User: The target is a polyketide cyclase/dehydrase/lipid transport protein from Oxalobacteraceae.

Target sequence: MFASLDLRRARSVLSLALLLAAPVGSHAAPADDDIQVKVERHGESVTVHAQLSVPVDARQAFAVLTDYDHMKQFLPDLDESRILSRTRDGLLVRQAGKVRFGWFAVPFEYVRRVELTPDTRLVSHIVSGSVKKGDVTTTLTTSNGRTLITYDSEAAMGVWLPFGIGNGAIADHLRQDLDSMRTEMLRRKGAAIAAGAADAR

Starting minibinder: SEEEKKEIEEVIEEIREIFEKMVEYLEKNDLFYDPEAAEEYRKAFEELIEALKNEPLTPEEMYDLFVVFLYAFQNGPH

Folding the sequences together gives this model.
Amino acid sequence: MFASLDLRRARSVLSLALLLAAPVGSHAAPADDDIQVKVERHGESVTVHAQLSVPVDARQAFAVLTDYDHMKQFLPDLDESRILSRTRDGLLVRQAGKVRFGWFAVPFEYVRRVELTPDTRLVSHIVSGSVKKGDVTTTLTTSNGRTLITYDSEAAMGVWLPFGIGNGAIADHLRQDLDSMRTEMLRRKGAAIAAGAADAR
Amino acid sequence: SEEEKKEIEEVIEEIREIFEKMVEYLEKNDLFYDPEAAEEYRKAFEELIEALKNEPLTPEEMYDLFVVFLYAFQNGPH
């Protein structure tokens, strides 16, 4: 009486699960490091501090962190990310996409001015569609074949939130984004090594 | 249940109150980059509210989505 309908629904779910059987064999970097994230509240603002260590040099890390025109290829929340202009003060970048949380997608769209210090630092300021105090600073320091990436941001939201609510969600979202950046850095490093090996033959 | 629906409505009302106080603070202190930014923020917030009403979320999940929305809107993913 119910068996045939259940089988059809089960097949639909199995079709989705088949996508998860895709390649395990792409060599994940031996990144045993956690992405450390600390969320603090200071009056009417929330600060977020994060650090990750990646086995790439600063140039390799910086190239990925500033590749806004291709960033939607490795950041799944982005539908659009493109450099609008290059100025004396840096880049003007438009980004748009959706924040996904389970079954939901909430759209976002803004323009950023990004100040660059080559291979060392990015400072990002939202200049359209948001709030004046939304600064993000990313700093790179290299030692022993690894680059330490330090992320610092501030948001004007702490004064109205119940104590501690949502800090974990902010941390988890940022960790996902930073992990996607790390994954792309390792992918490009691996591709460069493979290309160099082929040339040496 | 009716009790669960009432709880969800109470959470949404609290989230709305928090959001409006934050927007009023930002407006009062001239912290939006342009006059349309507050309207766009409210518009995006109403889309969040619609999502919260239409999916089976726990109160904790509702607050988590709201907080990520606030953070991402002000700072973006990068």
């Amino acid at each position: 009486m119910f068996a045939s309908l259940d089988l059809r629904r089960a097949r639909s779910v199995l079709s989705l699960a088949l996508l998860l059987a895709a390649p395990v064999g792409s060599h994940a970097a031996p990144a045993d490091d956690d992405i450390q994230v600390k969320v603090e509240r200071h009056g009417e603002s929330v600060t977020v501090h994060a650090q990750l260590s990646v086995p790439v040099d600063a140039r390799q890390a910086f190239a990925v962190l500033t590749d806004y025109d291709h960033m939607k290829q490795f950041l799944p929340d982005l539908d659009e990310s493109r450099i609008l202009s290059r100025t004396r003060d840096g880049l003007l970048v438009r980004q748009a996409g959706k924040v996904r949380f389970g079954w939901f997608a909430v759209p976002f769209e803004y323009v950023r001015r990004v100040e660059l210090t080559p291979d060392t630092r990015l400072v990002s300021h939202i200049v359209s569609g948001s709030v004046k105090k939304g600064d993000v600073t990313t700093t790179l320091t290299t030692s022993n074949g690894r680059t330490l990436i330090t992320y610092d941001s501030e948001a004007a939201m702490g004064v109205w939130l119940p104590f501690g609510i949502g800090n974990g969600a902010i941390a988890d979202h940022l960790r996902q984004d930073l992990d996607s950046m790390r994954t792309e850095m390792l992918r490009r490093k691996g591709a460069a090594i493979a290309a160099g090996a082929a040339d040496a033959r | 249940s009716e009790e669960e629906k009432k709880e969800i409505e109470e959470v949404i009302e609290e989230i709305r109150e928090i959001f409006e106080k934050m927007v009023e603070y930002l407006e009062k202190n001239d912290l939006f980059y342009d006059p349309e930014a507050a309207e766009e923020y409210r518009k995006a917030f109403e889309e969040l509210i619609e999502a919260l009403k239409n999916e089976p979320l726990t109160p904790e999940e509702m607050y988590d989505l709201f907080v990520v929305f606030l953070y991402a809107f002000q700072n973006g993913p990068h």

Model: All the structures and binding outcomes here come from computation, not measurement.

User: Binder V68 touches target A169, while binder Q74 hydrogen-bonds to target S130 and A156. Can V68→G with Q74→E be regarded as beneficial for predicted binding?

Model: No, the pair is predicted to be detrimental. G68 only grazes target F101, and E74 keeps the A156 bond but loses the one to S130. Glycine may also destabilize the binder's third helix, though either mutation could be responsible.

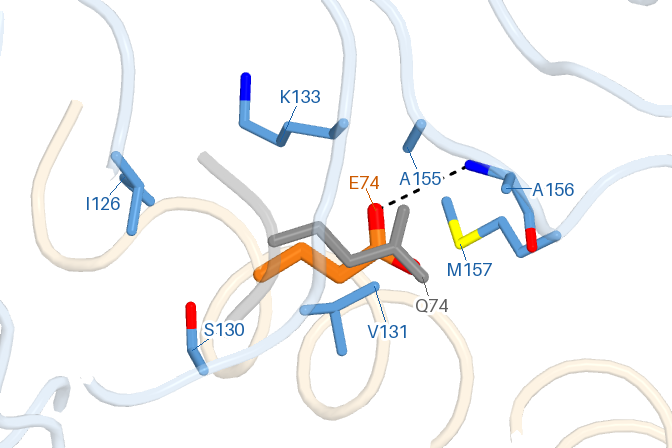
Q74→E near target S130, V131 and A156, with the old side chain gray, the new one orange and target residues blue. In every panel, a dashed line is a polar contact in that particular model; a bond that most other predictions lack is treated as absent in the text.

User: Binder F32 rests against target V131, and binder H78 against target L75 and D177. Verdict on F32→S with H78→M?

Model: Neutral, as modelled. S32 makes little contact, while M78 reaches target Y151, D177, L178 and M181. Gains and losses may cancel.

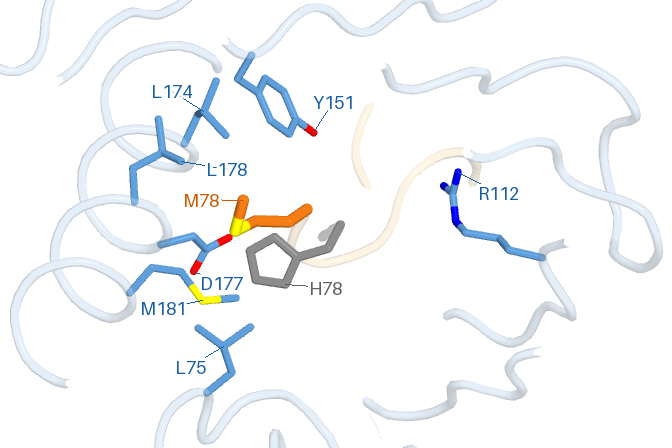
H78→M near target Y151, D177, L178 and M181.

User: Binder I18 meets target W160, and binder E55 meets target W103. Does I18→V with E55→K help or hurt?

Model: Neither, in the prediction. V18 just brushes target L161, and K55 still meets W103, suggesting that this contact is indifferent to charge.

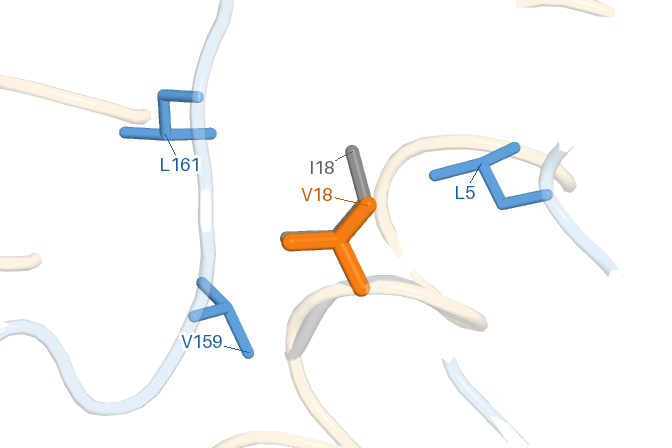
I18→V near target V159 and L161, with the old binder overlaid on the new pose.

User: Binder F32 touches target V131, while binder E47 has no consistent partner. Can F32→H with E47→Q be considered beneficial?

Model: No, the predicted effect is detrimental. The mutant cannot be placed reliably on the target, so contacts offer no explanation and neither mutation can be singled out.

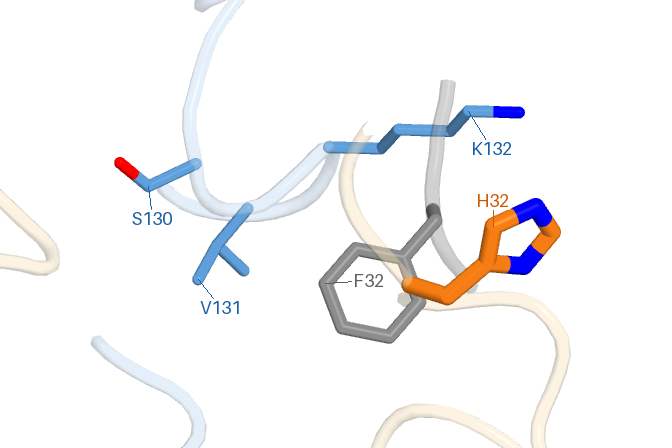
F32→H near target S130, V131 and K132.

User: Binder N75 hydrogen-bonds to target R112 and the backbone of E154. Verdict on N75→T?

Model: The computed effect is neutral. T75 keeps the R112 bond, which uses the binder's backbone, and trades the E154 bond for contact with target A155. The asparagine side chain seems dispensable.

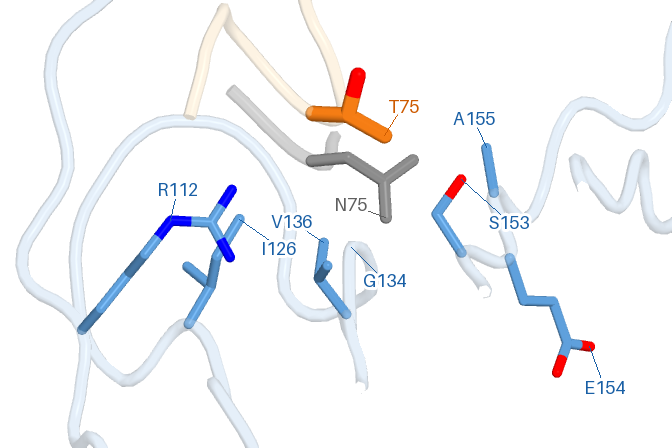
N75→T near target R112, E154 and A155.

User: Binder V67 sits against target L161, G166 and I170, and binder P77 against target F108 and Y110. Does V67→K with P77→Y help or hurt?

Model: It is predicted to hurt, and the binding pose becomes uncertain. A long, charged lysine may suit that nonpolar patch poorly, but the tyrosine could also be to blame.

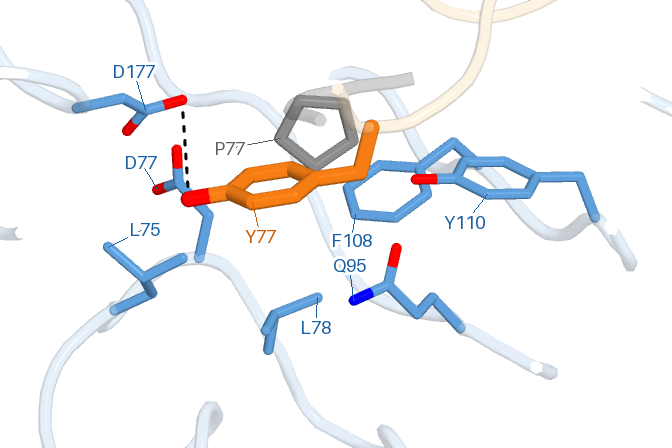
P77→Y near target F108 and Y110.

User: Binder E55 lies against target W103. Can E55→Q alone be regarded as beneficial?

Model: No, it is modelled as inconsequential. Q55 keeps that contact, and binder L65 joins it. As with lysine, losing the negative charge appears to matter little.

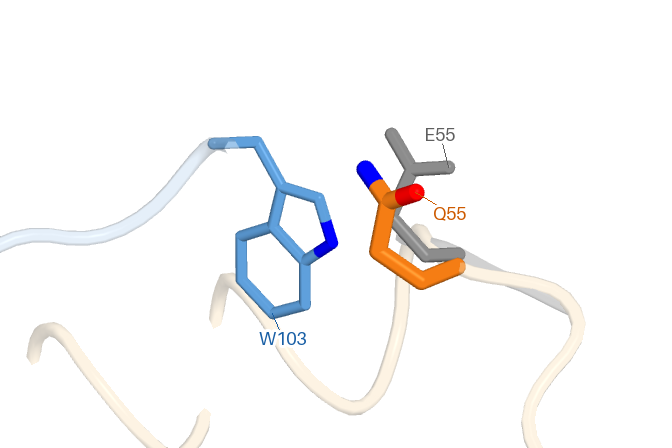
E55→Q beside target W103, with the old binder overlaid on the new pose.

User: The backbone of binder F73 hydrogen-bonds to target S130. Verdict on F73→Y?

Model: Neutral, by prediction. Y73 touches S130 and bonds to it through its hydroxyl, which apparently adds little overall.

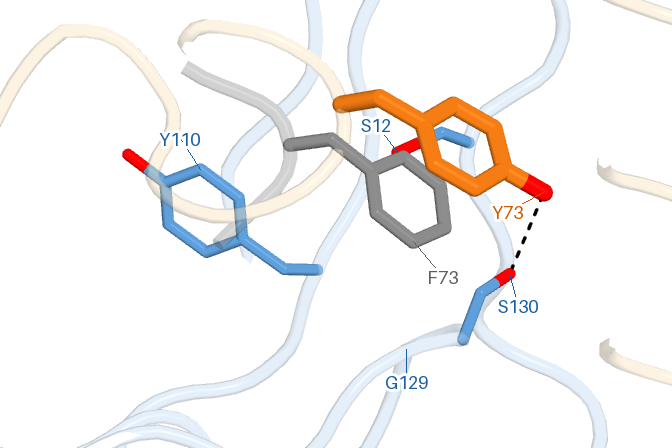
F73→Y near target G129 and S130.

User: Binder Y33 lies along target I126, V127, V131 and K132, bonding to the backbones of I126 and S130. Binder A51 touches target F104. Does Y33→L with A51→L help or hurt?

Model: Neither, as computed. L33 loses the I126 bond but covers much the same stretch and keeps the backbone pairing with S130. L51 retains F104 and adds target L16. The tyrosine hydroxyl may be optional, unless L51 compensates.

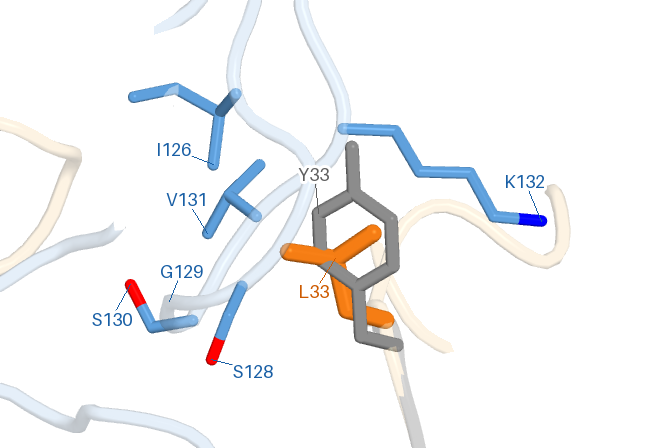
Y33→L near target I126, S130, V131 and K132, with the old binder overlaid on the new pose.

User: Binder M22 contacts target M157 and W160, and binder F73 has its backbone bond to target S130. Can M22→N with F73→R be considered beneficial?

Model: Yes, it is predicted to be beneficial, and this mutant becomes the best design so far. N22 hydrogen-bonds to the backbone of M157. R73 touches target V106 and bonds to S130 and the backbone of target P107. Satisfying these backbone groups plausibly helps, but the credit cannot be divided.

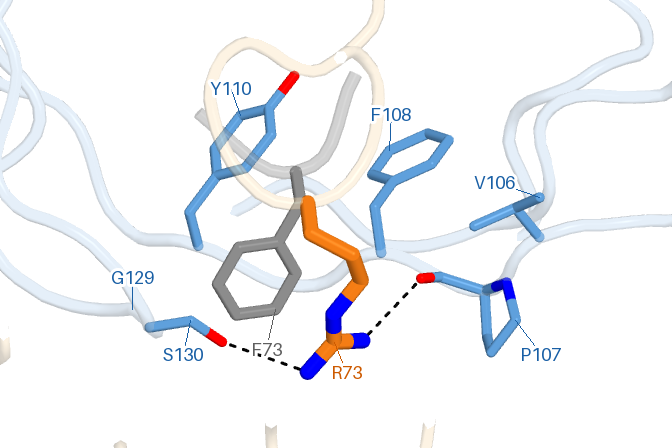
F73→R near target V106, P107 and S130.

User: In that design, binder L70 touches target M157, and binder P77 touches target F108. Verdict on L70→F with P77→A?

Model: Predicted to be neutral, so neither is kept. Both contacts persist, and A77 adds target L78. These positions seem to tolerate nonpolar side chains of different sizes.

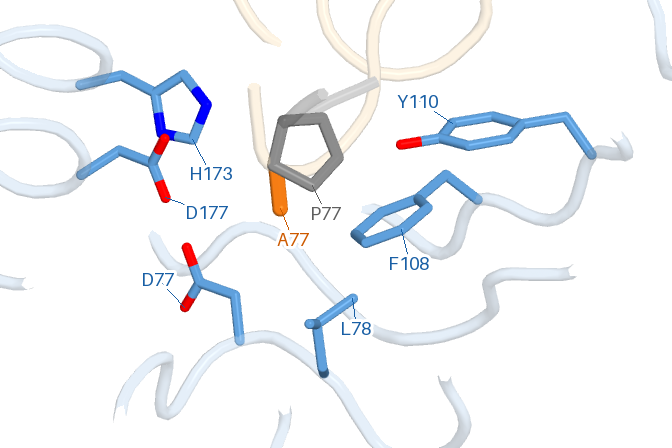
P77→A near target L78 and F108.

User: Binder V67 now rests on target G166 and I170. Does V67→Y help or hurt?

Model: It hurts predicted binding, even though Y67 reaches further, to target V46, M157, L161 and I165, and hydrogen-bonds to target N167. Together with the lysine mutant, this suggests that the site prefers something compact and nonpolar.

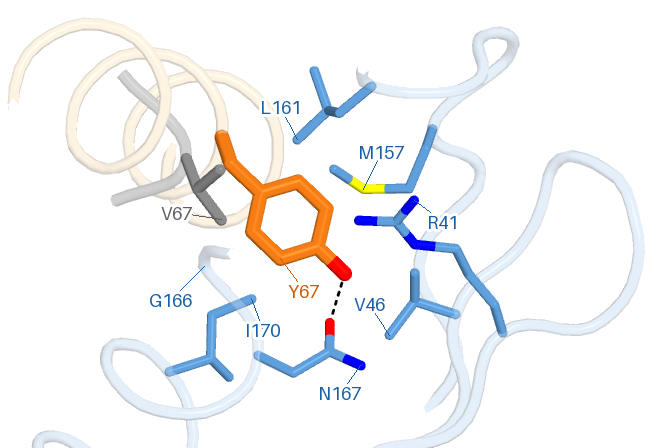
V67→Y near target V46, L161, G166, N167 and I170.

User: Binder F32 still touches target V131. Can F32→Y be regarded as beneficial?

Model: No, it is computed to be detrimental. Y32 finds no lasting partner, and the salt bridge between binder D30 and target K132 disappears. A more polar ring may unsettle this binder loop, which would fit the histidine mutant, while the serine mutant suggests that no ring is required.

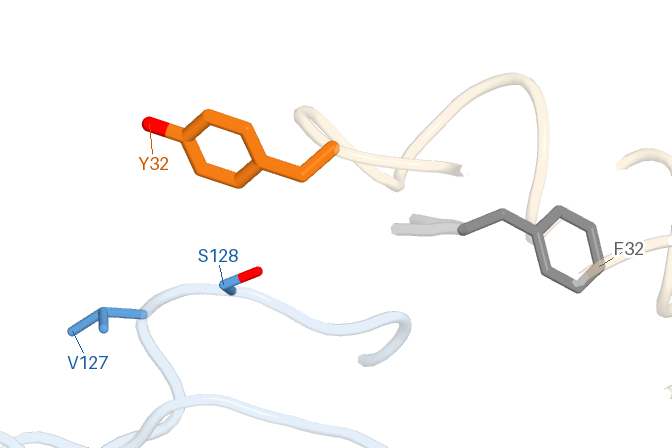
F32→Y near target V127 and S128, with the old binder overlaid on the new pose.

User: Binder L26 touches target V131, while binder E55 no longer has a regular partner. Verdict on L26→Y with E55→S?

Model: Beneficial in the prediction, and both join the best design so far. Y26 keeps V131, adds target A156 and hydrogen-bonds to its backbone. S55 and binder L57 meet target F104. Tyrosine's mix of nonpolar surface and a hydroxyl may suit this spot, although its effect cannot be separated from the serine's.

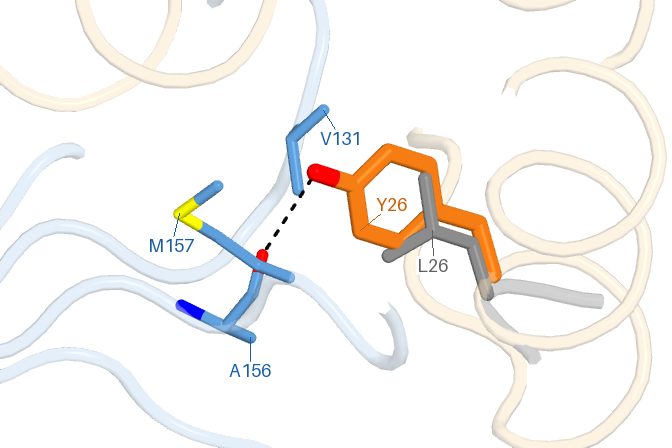
L26→Y near target V131, A156 and M157.

User: Here binder N75 only skims target residues such as Y110, Y151 and E154. Does N75→Y help or hurt?

Model: It is predicted to help, and it is kept. Y75 lies against target H173, L174 and D177 and hydrogen-bonds to D177, while its backbone bonds to target Y110 and R112. The long aromatic side chain probably fills space that asparagine and threonine leave open.

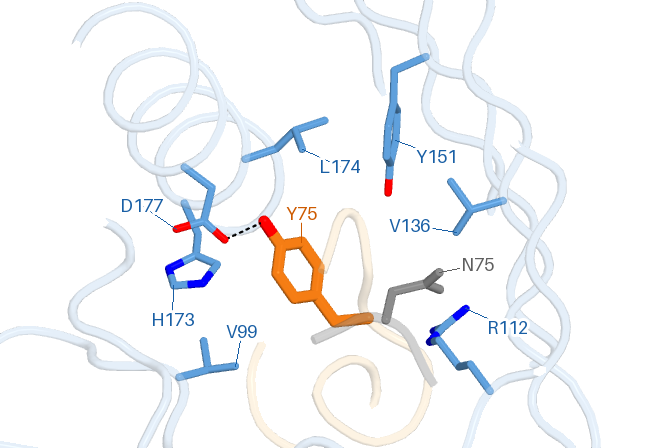
N75→Y near target R112, H173, L174 and D177.

User: Which design is best overall?

Model: The one carrying M22→N, L26→Y, E55→S, F73→R and N75→Y. It is predicted to bind far better than the start, and its interface is modelled with confidence.

Final sequence: SEEEKKEIEEVIEEIREIFEKNVEYYEKNDLFYDPEAAEEYRKAFEELIEALKNSPLTPEEMYDLFVVFLYARQYGPH

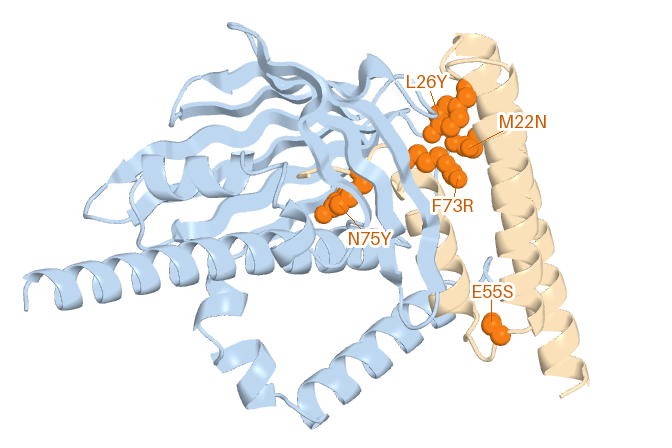
The whole final complex, with the target pale blue, the binder pale orange and the side chains that differ from the start as orange spheres.

User: What does this target want from a binder?

Model: The predictions favor a largely nonpolar third helix, with binder L65, V67, V68, F69, L70, Y71 and A72 covering target V99, F101, F104, V106, M157, L161 and I170. Binder D30, L31 and Y33 hold the target's 126–132 stretch through backbone bonds, packing and the salt bridge to K132.

The clearest single preference is for tyrosine at binder position 75, reaching target D177. Side chains that bond to the target's backbone also look favorable, as binder N22 and Y26 do at M157 and A156. Each arrived with a partner mutation, however, and R73's side-chain bonds do not persist in the final model. Binder positions 55 and 70 appear tolerant.

The predictions argue against tyrosine at binder positions 32 and 67. On weaker evidence from paired mutations, they also discourage binder H32, K67, G68, E74 and Y77. Extra contacts alone do not ensure better predicted binding.